Shaping an antibody against Cas2

The starting design is an antibody Fv that sits with its second heavy-chain loop, CDR-H2, along a strand of the target, the CRISPR-associated endonuclease Cas2 from Frankiaceae. All structures and outcomes here come from computation, and none from experiment.

Target sequence: MTEPDGRFLVSFDVSSDRRRRKVATALERHGPKVLRSVYDLDLSVGRLDRLAARLTGLVEPDDHIVIVPYCPRCRQ

Starting design: VH: QVQLQESGPGLVKPSETLSLTCTVSGYSITDDDLSNWIRQPFGKGLEWMGYIVGEQIAVFNPSLKNRVTISRDTSKNQFSLKLSSVTAADTAVYYCARSRRNRRDAYWGQGTTVTVSS VL: DIQMTQSPSSLSASVGDRVTITCRASQDISNRLNWYQQKPGKAPKLLIYYASTLQSGVPSRFSGSGSGTDYTFTISSLQPEDIATYFCQQYYGVYPTFGGGTKLEIK

Folding the sequences together gives this model.
Amino acid sequence: MTEPDGRFLVSFDVSSDRRRRKVATALERHGPKVLRSVYDLDLSVGRLDRLAARLTGLVEPDDHIVIVPYCPRCRQ
Amino acid sequence: QVQLQESGPGLVKPSETLSLTCTVSGYSITDDDLSNWIRQPFGKGLEWMGYIVGEQIAVFNPSLKNRVTISRDTSKNQFSLKLSSVTAADTAVYYCARSRRNRRDAYWGQGTTVTVSS
Amino acid sequence: DIQMTQSPSSLSASVGDRVTITCRASQDISNRLNWYQQKPGKAPKLLIYYASTLQSGVPSRFSGSGSGTDYTFTISSLQPEDIATYFCQQYYGVYPTFGGGTKLEIK
């Protein structure tokens, strides 16, 4: 049985232009940019876990990525 | 043997920041581990607060997003919670817990009580 | 989110009794359900995962069943050491949610 898709707001604070672009490219595959350094993603829990694992390889200690699940019907 | 232990001040004044640390033994925290904070206000149900994976990637409960910070120190095998702008409603038992990506094999600490009071 | 409704909130039973606790999910969670035992002052202990699979080292008097939205935890013959709070937890959704717990007392 497939896991349900979820909606996530992802924001990041990445100081390097090069690293920031790599993070943005990884996020773009799952949804659009809605603000500078903020993406609105549509993916399953399993795909979120894989994305998070990929992101750990792209970031450095001073970088921060925050993911917040949300209800799309509640935020029309 | 896997063990998690919460530590930190048991009393915090309103409007201040609650700060707790979870010390882990029996395993080294890896990028496959979800390092969670869960709390239970007295007389109420358990509430998941968030987790960290890696050192930089946090997932937070929407109801607490603006107040919660979770961080990890891999060299000390520890992870930490900060909850800002606390009120009496934040009085609870706080647990740290480890789960894997399948989210089923969880190990919990014994919990620590934090009281928010003047 | 996925709400978990657990009943009863408390239960008193005699040694040797069959004890039944239920959890209902607000949507189908496809057996992604844990049952925990928590004794006073101790860490919660995982007893059952995937709704019905007994964790290693857990006595066979504990069991779980159910599917979809309705799940049941059973102690076939209550023992004195089973005094604890029991709670369910779903891991189907993006983040876990928990039943309200059942405080089990002897007599």
């Amino acid at each position: 049985m497939t896991e349900p898709d979820g909606r996530f707001l992802v924001s990041f604070d990445v100081s390097s232009d090069r690293r920031r672009r790599k993070v943005a490219t990884a996020l773009e595959r799952h949804g659009p940019k809605v603000l500078r350094s903020v993406y609105d993603l549509d993916l399953s829990v399993g795909r979120l876990d894989r994305l998070a694992a990929r992101l750990t390889g792209l970031v450095e200690p001073d970088d921060h990525i925050v993911i917040v699940p949300y209800c799309p019907r509640c935020r029309q | 043997q896997v063990q998690l232990q919460e530590s930190g001040p048991g009393l915090v004044k309103p409007s201040e920041t609650l700060s707790l640390t979870c010390t882990v033994s029996g395993y080294s925290i890896t990028d496959d581990d979800l390092s969670n904070w869960i709390r239970q206000p007295f007389g109420k149900g358990l509430e998941w607060m968030g987790y960290i994976v890696g050192e930089q990637i946090a997932v937070f409960n929407p109801s607490l997003k603006n107040r919660v910070t979770i961080s990890r120190d891999t060299s000390k095998n520890q992870f930490s919670l900060k909850l800002s702008s606390v009120t009496a409603a934040d009085t609870a038992v706080y647990y740290c817990a480890r789960s894997r990506r399948n989210r089923r094999d969880a190990y919990w600490g014994q919990g620590t009580t934090v009281t928010v009071s003047s | 989110d996925i709400q978990m409704t657990q009943s009863p909130s408390s239960l008193s039973a005699s040694v040797g009794d069959r004890v039944t606790i239920t959890c209902r999910a607000s949507q189908d969670i496809s057996n992604r359900l844990n049952w925990y035992q928590q004794k006073p002052g101790k860490a919660p202990k995982l007893l059952i995962y995937y709704a019905s699979t007994l964790q290693s080292g857990v006595p066979s008097r504990f069991s779980g069943s159910g599917s979809g939205t309705d799940y049941t935890f059973t102690i076939s013959s209550l023992q004195p050491e089973d005094i604890a709070t029991y709670f369910c937890q779903q891991y189907y959704g993006v983040y876990p949610t928990f039943g309200g717990g059942t405080k089990l007392e002897i007599k």

Numbering runs sequentially along each chain and follows no antibody scheme. Heavy-chain Q56, A58 and F60 form backbone hydrogen bonds with target I65 and I67, much as neighbouring strands do in a sheet. Between them, heavy-chain I57 nestles among target A52, L55, T56 and I65, and heavy-chain V59 rests on target I67 and P69. Heavy-chain R103 forms a salt bridge with D49 on the target's helix, while light-chain V94 lies against target F8, V45 and P69.

Are L to Q at heavy-chain position 34 and Q to N at heavy-chain position 56 tolerated without loss of affinity? Yes, and predicted affinity even improves, so both are carried forward. In CDR-H1, the leucine has no lasting contact, whereas glutamine's amide hydrogen-bonds to target D49. At position 56, the shorter asparagine keeps the backbone bond to target I65 and trades some packing for hydrogen bonds to the backbone of target E60 and D63.

Elsewhere, heavy-chain Y51 also bonds to target D49, although heavy-chain K65 leaves target V68 and heavy-chain R101 nears the like-charged target R50. The new hydrogen bonds plausibly outweigh these costs, but the trial cannot divide the credit between the substitutions.

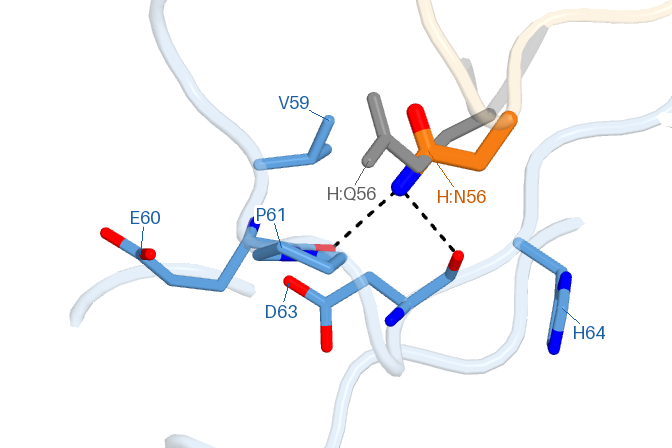
Q to N at heavy-chain position 56 beside target E60 and D63, with the old side chain gray, the new one orange and target residues blue. Dashes in these pictures mark polar contacts in a single prediction; the discussion ignores those that don't recur across predictions.

Is binding enhanced by V to I at heavy-chain position 59? No, it is predicted to diminish, and valine stays. Both side chains rest on target I67 and P69, so the contacts do not explain the loss. Perhaps there is little room for another carbon beside the paired strands.

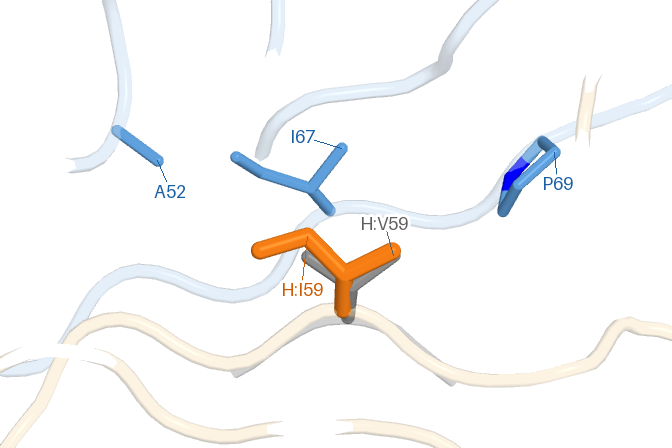
V to I at heavy-chain position 59, with target A52, I67 and P69.

Does S to Y at light-chain position 30 enhance binding? No, it sharply reduces predicted binding, and serine is kept. This CDR-L1 serine only grazes target M1. With tyrosine, the antibody cannot be placed reliably on the target, a large effect that so faint a contact does not account for.

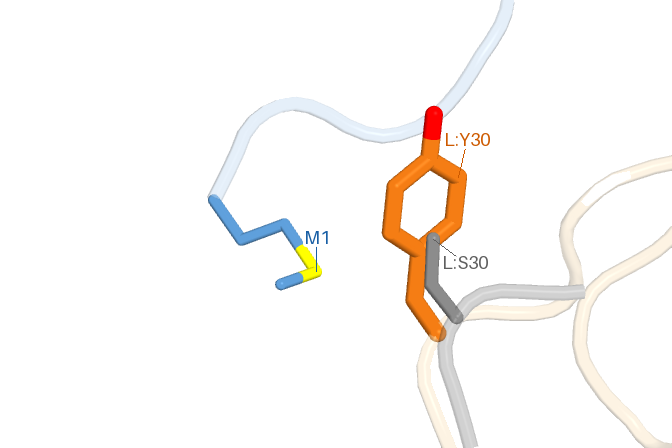
S to Y at light-chain position 30 near target M1, overlaid on the earlier design's pose.

If A to S at heavy-chain position 58 went into the binder, would the complex be more or less stable? More stable, by prediction, and serine joins the best design so far. Both residues make the same backbone hydrogen bonds to target I65 and I67. A small hydroxyl may suit the edge of a sheet, but no new contact explains the gain.

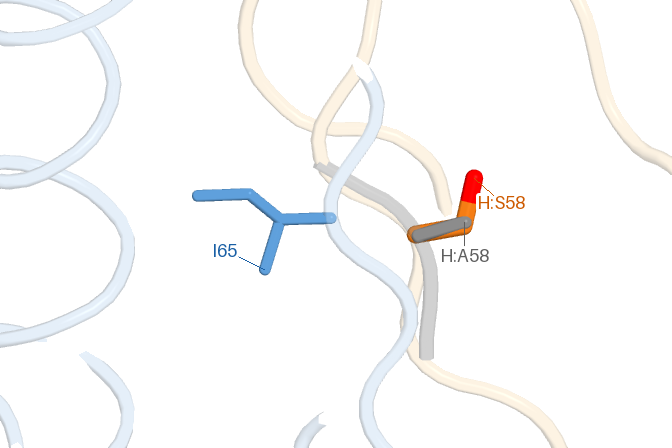
A to S at heavy-chain position 58, beside target I65.

With V to Y at heavy-chain position 59, does the antibody bind more tightly than the best design so far? No, it is predicted to bind far less tightly, so valine remains. Valine lies against target I67, while the tyrosine variant has no dependable pose. As isoleucine also loses here, the likely reading is that this site favors a compact side chain.

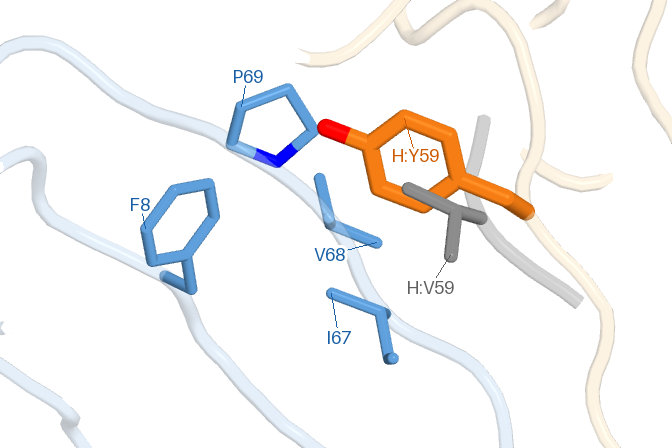
V to Y at heavy-chain position 59, with target F8, I67 and P69.

Are V to T at heavy-chain position 53 and G to Q at light-chain position 93 tolerated together? No, predicted affinity falls steeply, and the pair is dropped. The valine, in CDR-H2, brushes target T56, and the glycine, in CDR-L3, brushes target V45. Both substitutions add polar groups at the fringe of the interface, but the variant's placement is uncertain, and this trial alone cannot assign blame.

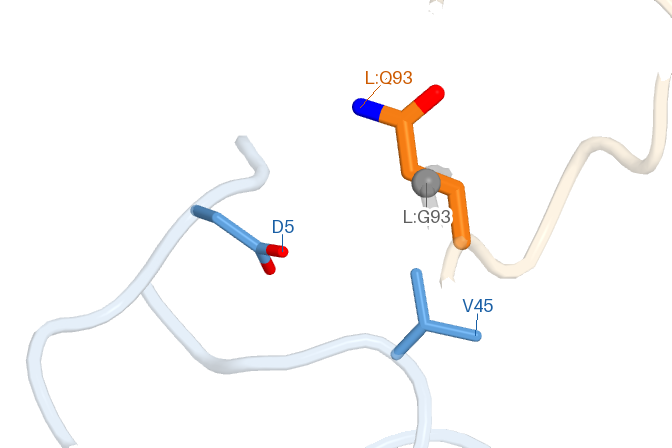
G to Q at light-chain position 93 near target D5 and V45, overlaid on the earlier design's pose.

Is binding enhanced by V to I at heavy-chain position 53 with D to E at light-chain position 28? No, predicted binding is essentially unaltered, and neither is adopted. Where valine skims target T56, isoleucine packs against target A52 and A53, and heavy-chain R101 also meets target R50. Neither acidic residue in CDR-L1 holds a contact. Additional packing, then, need not make a better design.

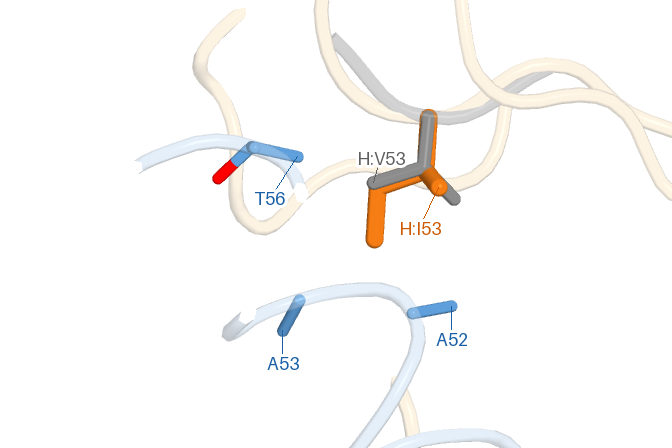
V to I at heavy-chain position 53, with target A52, A53 and T56.

Does R to Y at heavy-chain position 103 enhance binding? No, it reduces modelled binding, and arginine stays. This CDR-H3 arginine pairs its positive charge with target D49, whereas neutral tyrosine finds no steady partner. Losing the salt bridge is the probable cost.

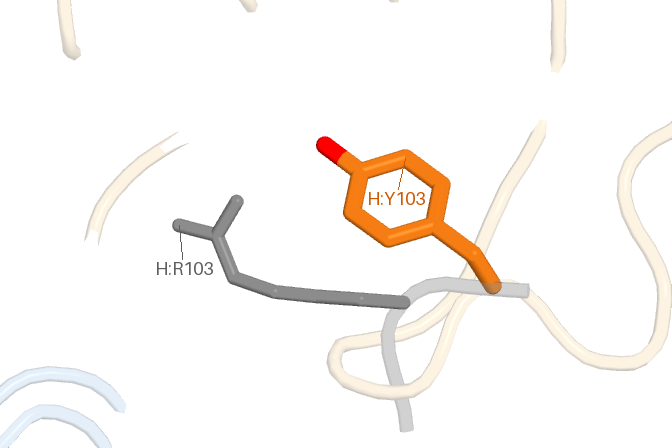
R to Y at heavy-chain position 103, with the earlier binder overlaid on the new pose and no target residue near enough to draw.

With V to K at heavy-chain position 53 and I to S at heavy-chain position 57, would the complex be more or less stable? Far less stable in the prediction, and both are discarded. No trustworthy pose emerges, so we can reason only from the old contacts. Small, polar serine probably cannot replace isoleucine among target A52, L55, T56 and I65. Lysine may also hurt, putting a long, charged chain where valine just reaches target T56.

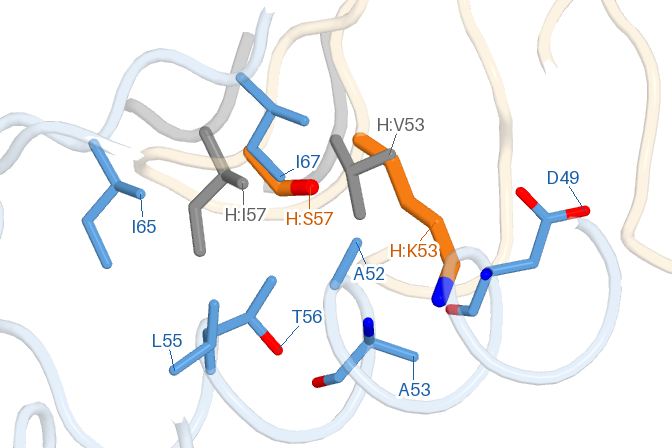
V to K at heavy-chain position 53 and I to S at 57, overlaid on the earlier pose near target A52, L55, T56 and I65.

Does the variant with R to Y at light-chain position 32 and Y to Q at light-chain position 95 bind more tightly than the best design so far? Yes, it is predicted to, and both are carried forward. In CDR-L1, an arginine without a steady partner becomes a tyrosine that grazes target T2. In CDR-L3, a tyrosine resting on target P69 becomes a glutamine that hardly reaches it. These slender contacts do not explain the gain, and either substitution could be responsible.

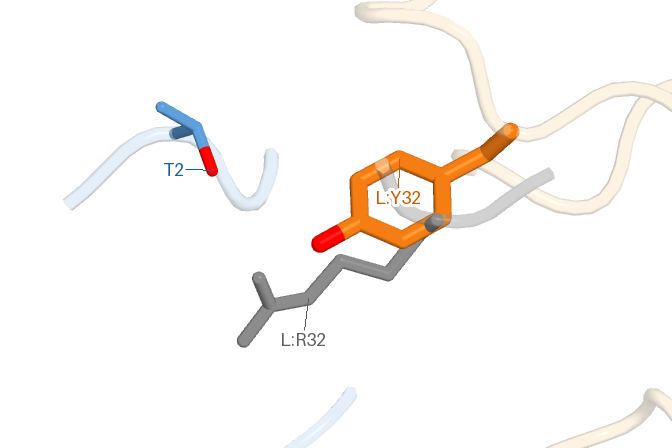
R to Y at light-chain position 32, beside target T2.

Is V to Y at heavy-chain position 59 tolerated alongside this altered light chain? No, predicted affinity again drops greatly, and valine is retained. Its contact with target I67 once more gives way to an uncertain pose. The repeat supports the inference that a bulky ring does not fit beside the paired strands.

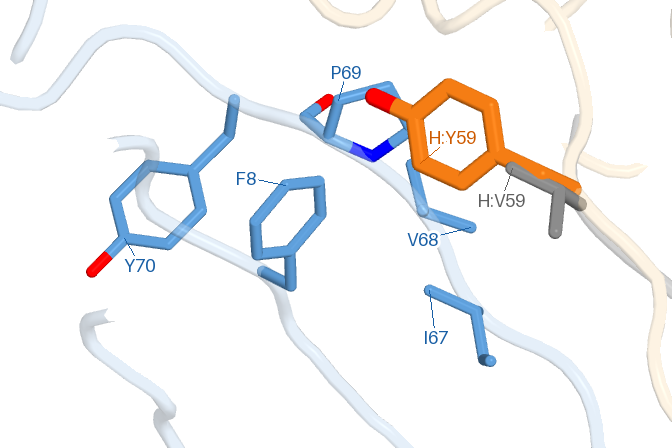
V to Y at heavy-chain position 59 near target F8, I67 and P69, overlaid on the earlier design's pose.

Is binding enhanced by V to M at light-chain position 94? No, computed binding is greatly diminished, so valine stays. From CDR-L3, valine touches target F8, L48 and P69. Methionine keeps F8 and P69 but loses L48, while heavy-chain V53 picks up target A52. Hydrophobicity alone seems insufficient: a short, branched side chain may fit this patch better than a long, flexible one.

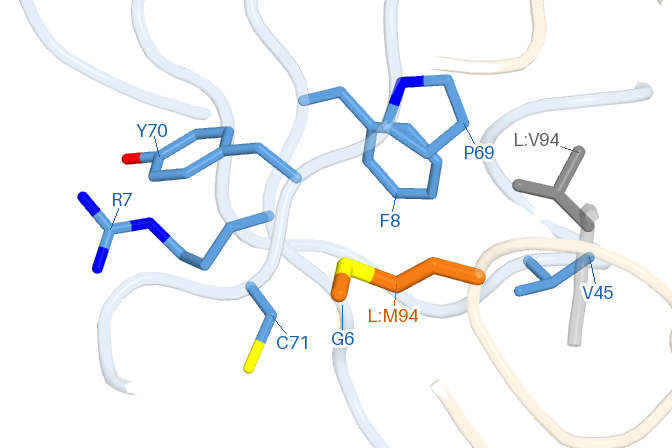
V to M at light-chain position 94, with target F8, V45 and P69.

Does V to I at heavy-chain position 59, combined with R to K at heavy-chain position 103, enhance binding? No, it greatly reduces predicted binding, and neither is kept. Isoleucine still touches target I67, but lysine, despite its positive charge, loses the salt bridge to target D49. Arginine's longer reach and broad guanidinium group may be needed. Since isoleucine is already unfavorable alone, both could contribute.

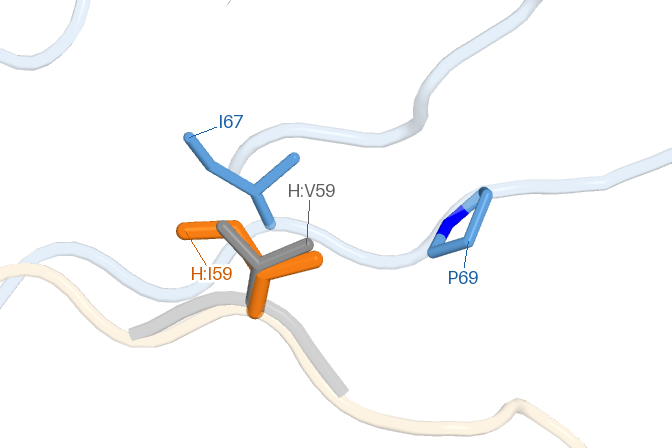
V to I at heavy-chain position 59, with target I67 and P69.

If I to V at heavy-chain position 57 and S to Y at heavy-chain position 58 went in, would the complex be more or less stable? Less stable, as modelled, and the pair is set aside. Valine keeps isoleucine's contacts with target A52, L55 and I65 and adds T56. Tyrosine preserves the backbone bonds and leans on target V66. Heavy-chain V53 and N56 gain packing too, while heavy-chain R101 loses its contact with target D49. That loss may matter, but the contacts offer no clear explanation.

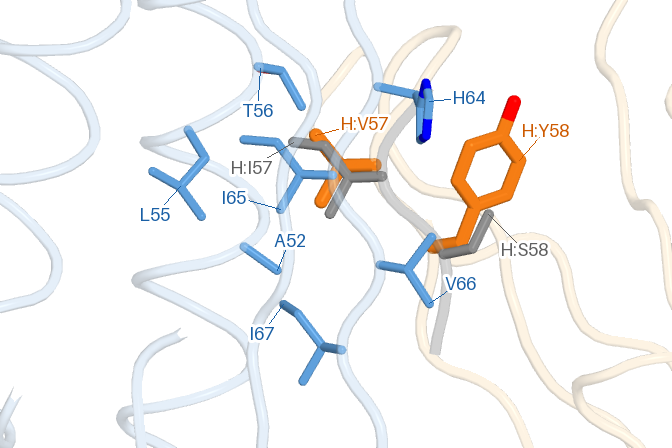
I to V at heavy-chain position 57 and S to Y at 58, with target L55, T56, I65 and V66.

With Q to Y at heavy-chain position 34 and I to W at heavy-chain position 57, does the antibody bind more tightly than the best design so far? No, far less tightly by prediction, and both are rejected. Glutamine hydrogen-bonds to target D49, and isoleucine fits between the target's helix and strand. Two large aromatics could crowd these sites, but without a reliable pose neither can be singled out.

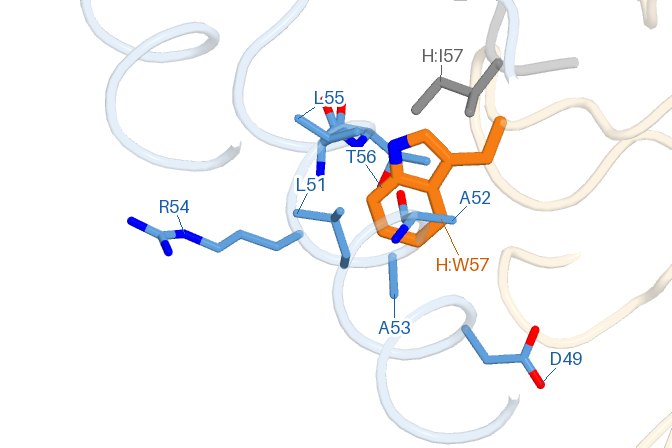
I to W at heavy-chain position 57 near target A52, L55 and T56, overlaid on the earlier design's pose.

Is G to S at heavy-chain position 54 tolerated without loss of affinity? No, much predicted affinity is lost, and glycine remains. Serine presses against target T56, which glycine only skims. Meanwhile heavy-chain N56 exchanges packing on target D63 for contacts with target V59 and P61, and heavy-chain Q34 loses its hydrogen bond to target D49. Even a small side chain here appears to shift how CDR-H2 sits, with consequences farther away.

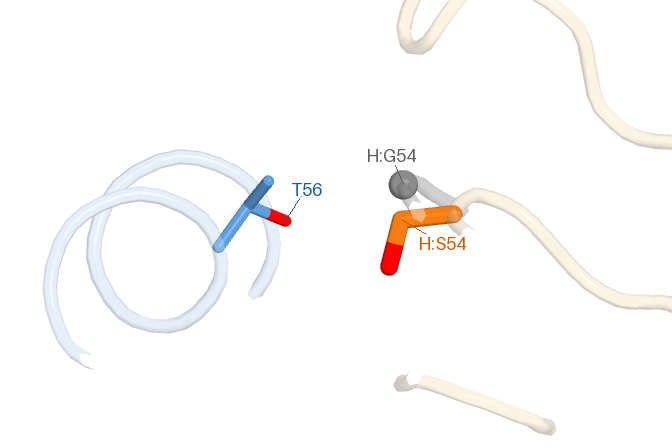
G to S at heavy-chain position 54, beside target T56.

Is binding enhanced by G to Q at light-chain position 93 on its own? Yes, predicted binding is enhanced, and glutamine is kept. Like glycine, it only brushes target V45, so the contacts leave the gain unexplained. The result suggests that threonine at heavy-chain position 53 drives the earlier paired loss, although the light chain has since changed at two other positions.

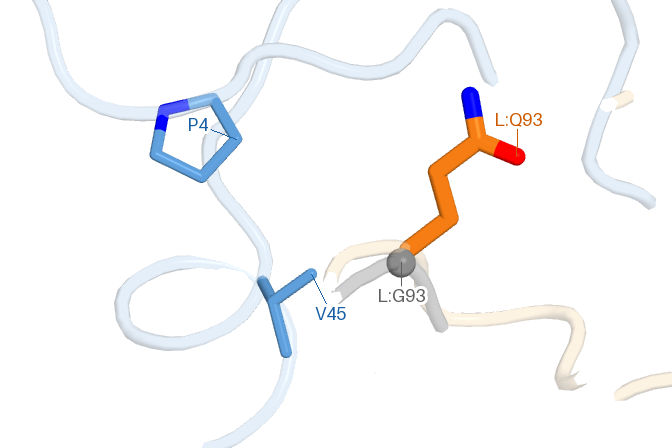
G to Q at light-chain position 93, with target P4 and V45.

This last variant is the best overall, predicted to be far better than the start and to have a confidently modelled interface. It carries heavy-chain Q34, N56 and S58 together with light-chain Y32, Q93 and Q95.

Final design: VH: QVQLQESGPGLVKPSETLSLTCTVSGYSITDDDQSNWIRQPFGKGLEWMGYIVGENISVFNPSLKNRVTISRDTSKNQFSLKLSSVTAADTAVYYCARSRRNRRDAYWGQGTTVTVSS VL: DIQMTQSPSSLSASVGDRVTITCRASQDISNYLNWYQQKPGKAPKLLIYYASTLQSGVPSRFSGSGSGTDYTFTISSLQPEDIATYFCQQYYQVQPTFGGGTKLEIK

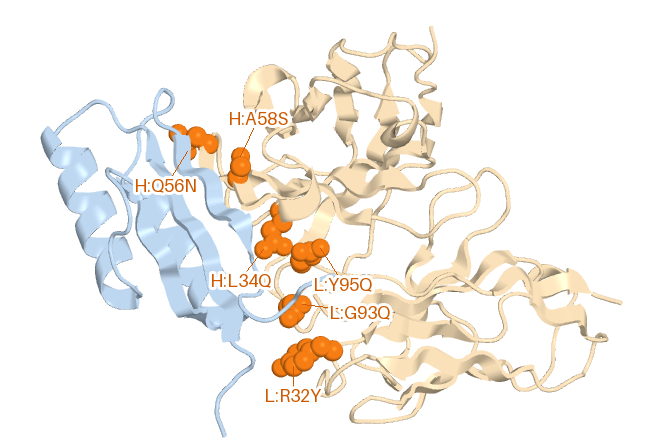
The whole final complex, with the target pale blue, the binder pale orange and side chains that differ from the start as orange spheres.

What, then, does this target want from a binder? The predictions favor a heavy-chain stretch from position 56 to 60 whose backbone pairs with target I65 and I67. Along it, they favor N56 for hydrogen bonds to the backbone of target E60 and D63, hydrophobic I57 between helix and strand, small S58, compact V59, and F60 against target V66. On the helix, target D49 is best served by a hydrogen bond from heavy-chain Q34 and a salt bridge from heavy-chain R103. Light-chain V94 supplies a short, branched side chain for target F8, V45 and L48. Light-chain Q93, and Y32 with Q95 as a pair, also help, for reasons the contacts do not reveal.

The predictions argue against enlarging heavy-chain G54 or V59, replacing heavy-chain R103, and putting methionine at light-chain position 94 or tyrosine at light-chain position 30. Every substitution at heavy-chain position 57 also loses, though always in company with another. Overall, they favor compact packing and well-placed polar partners over simply touching more of the target.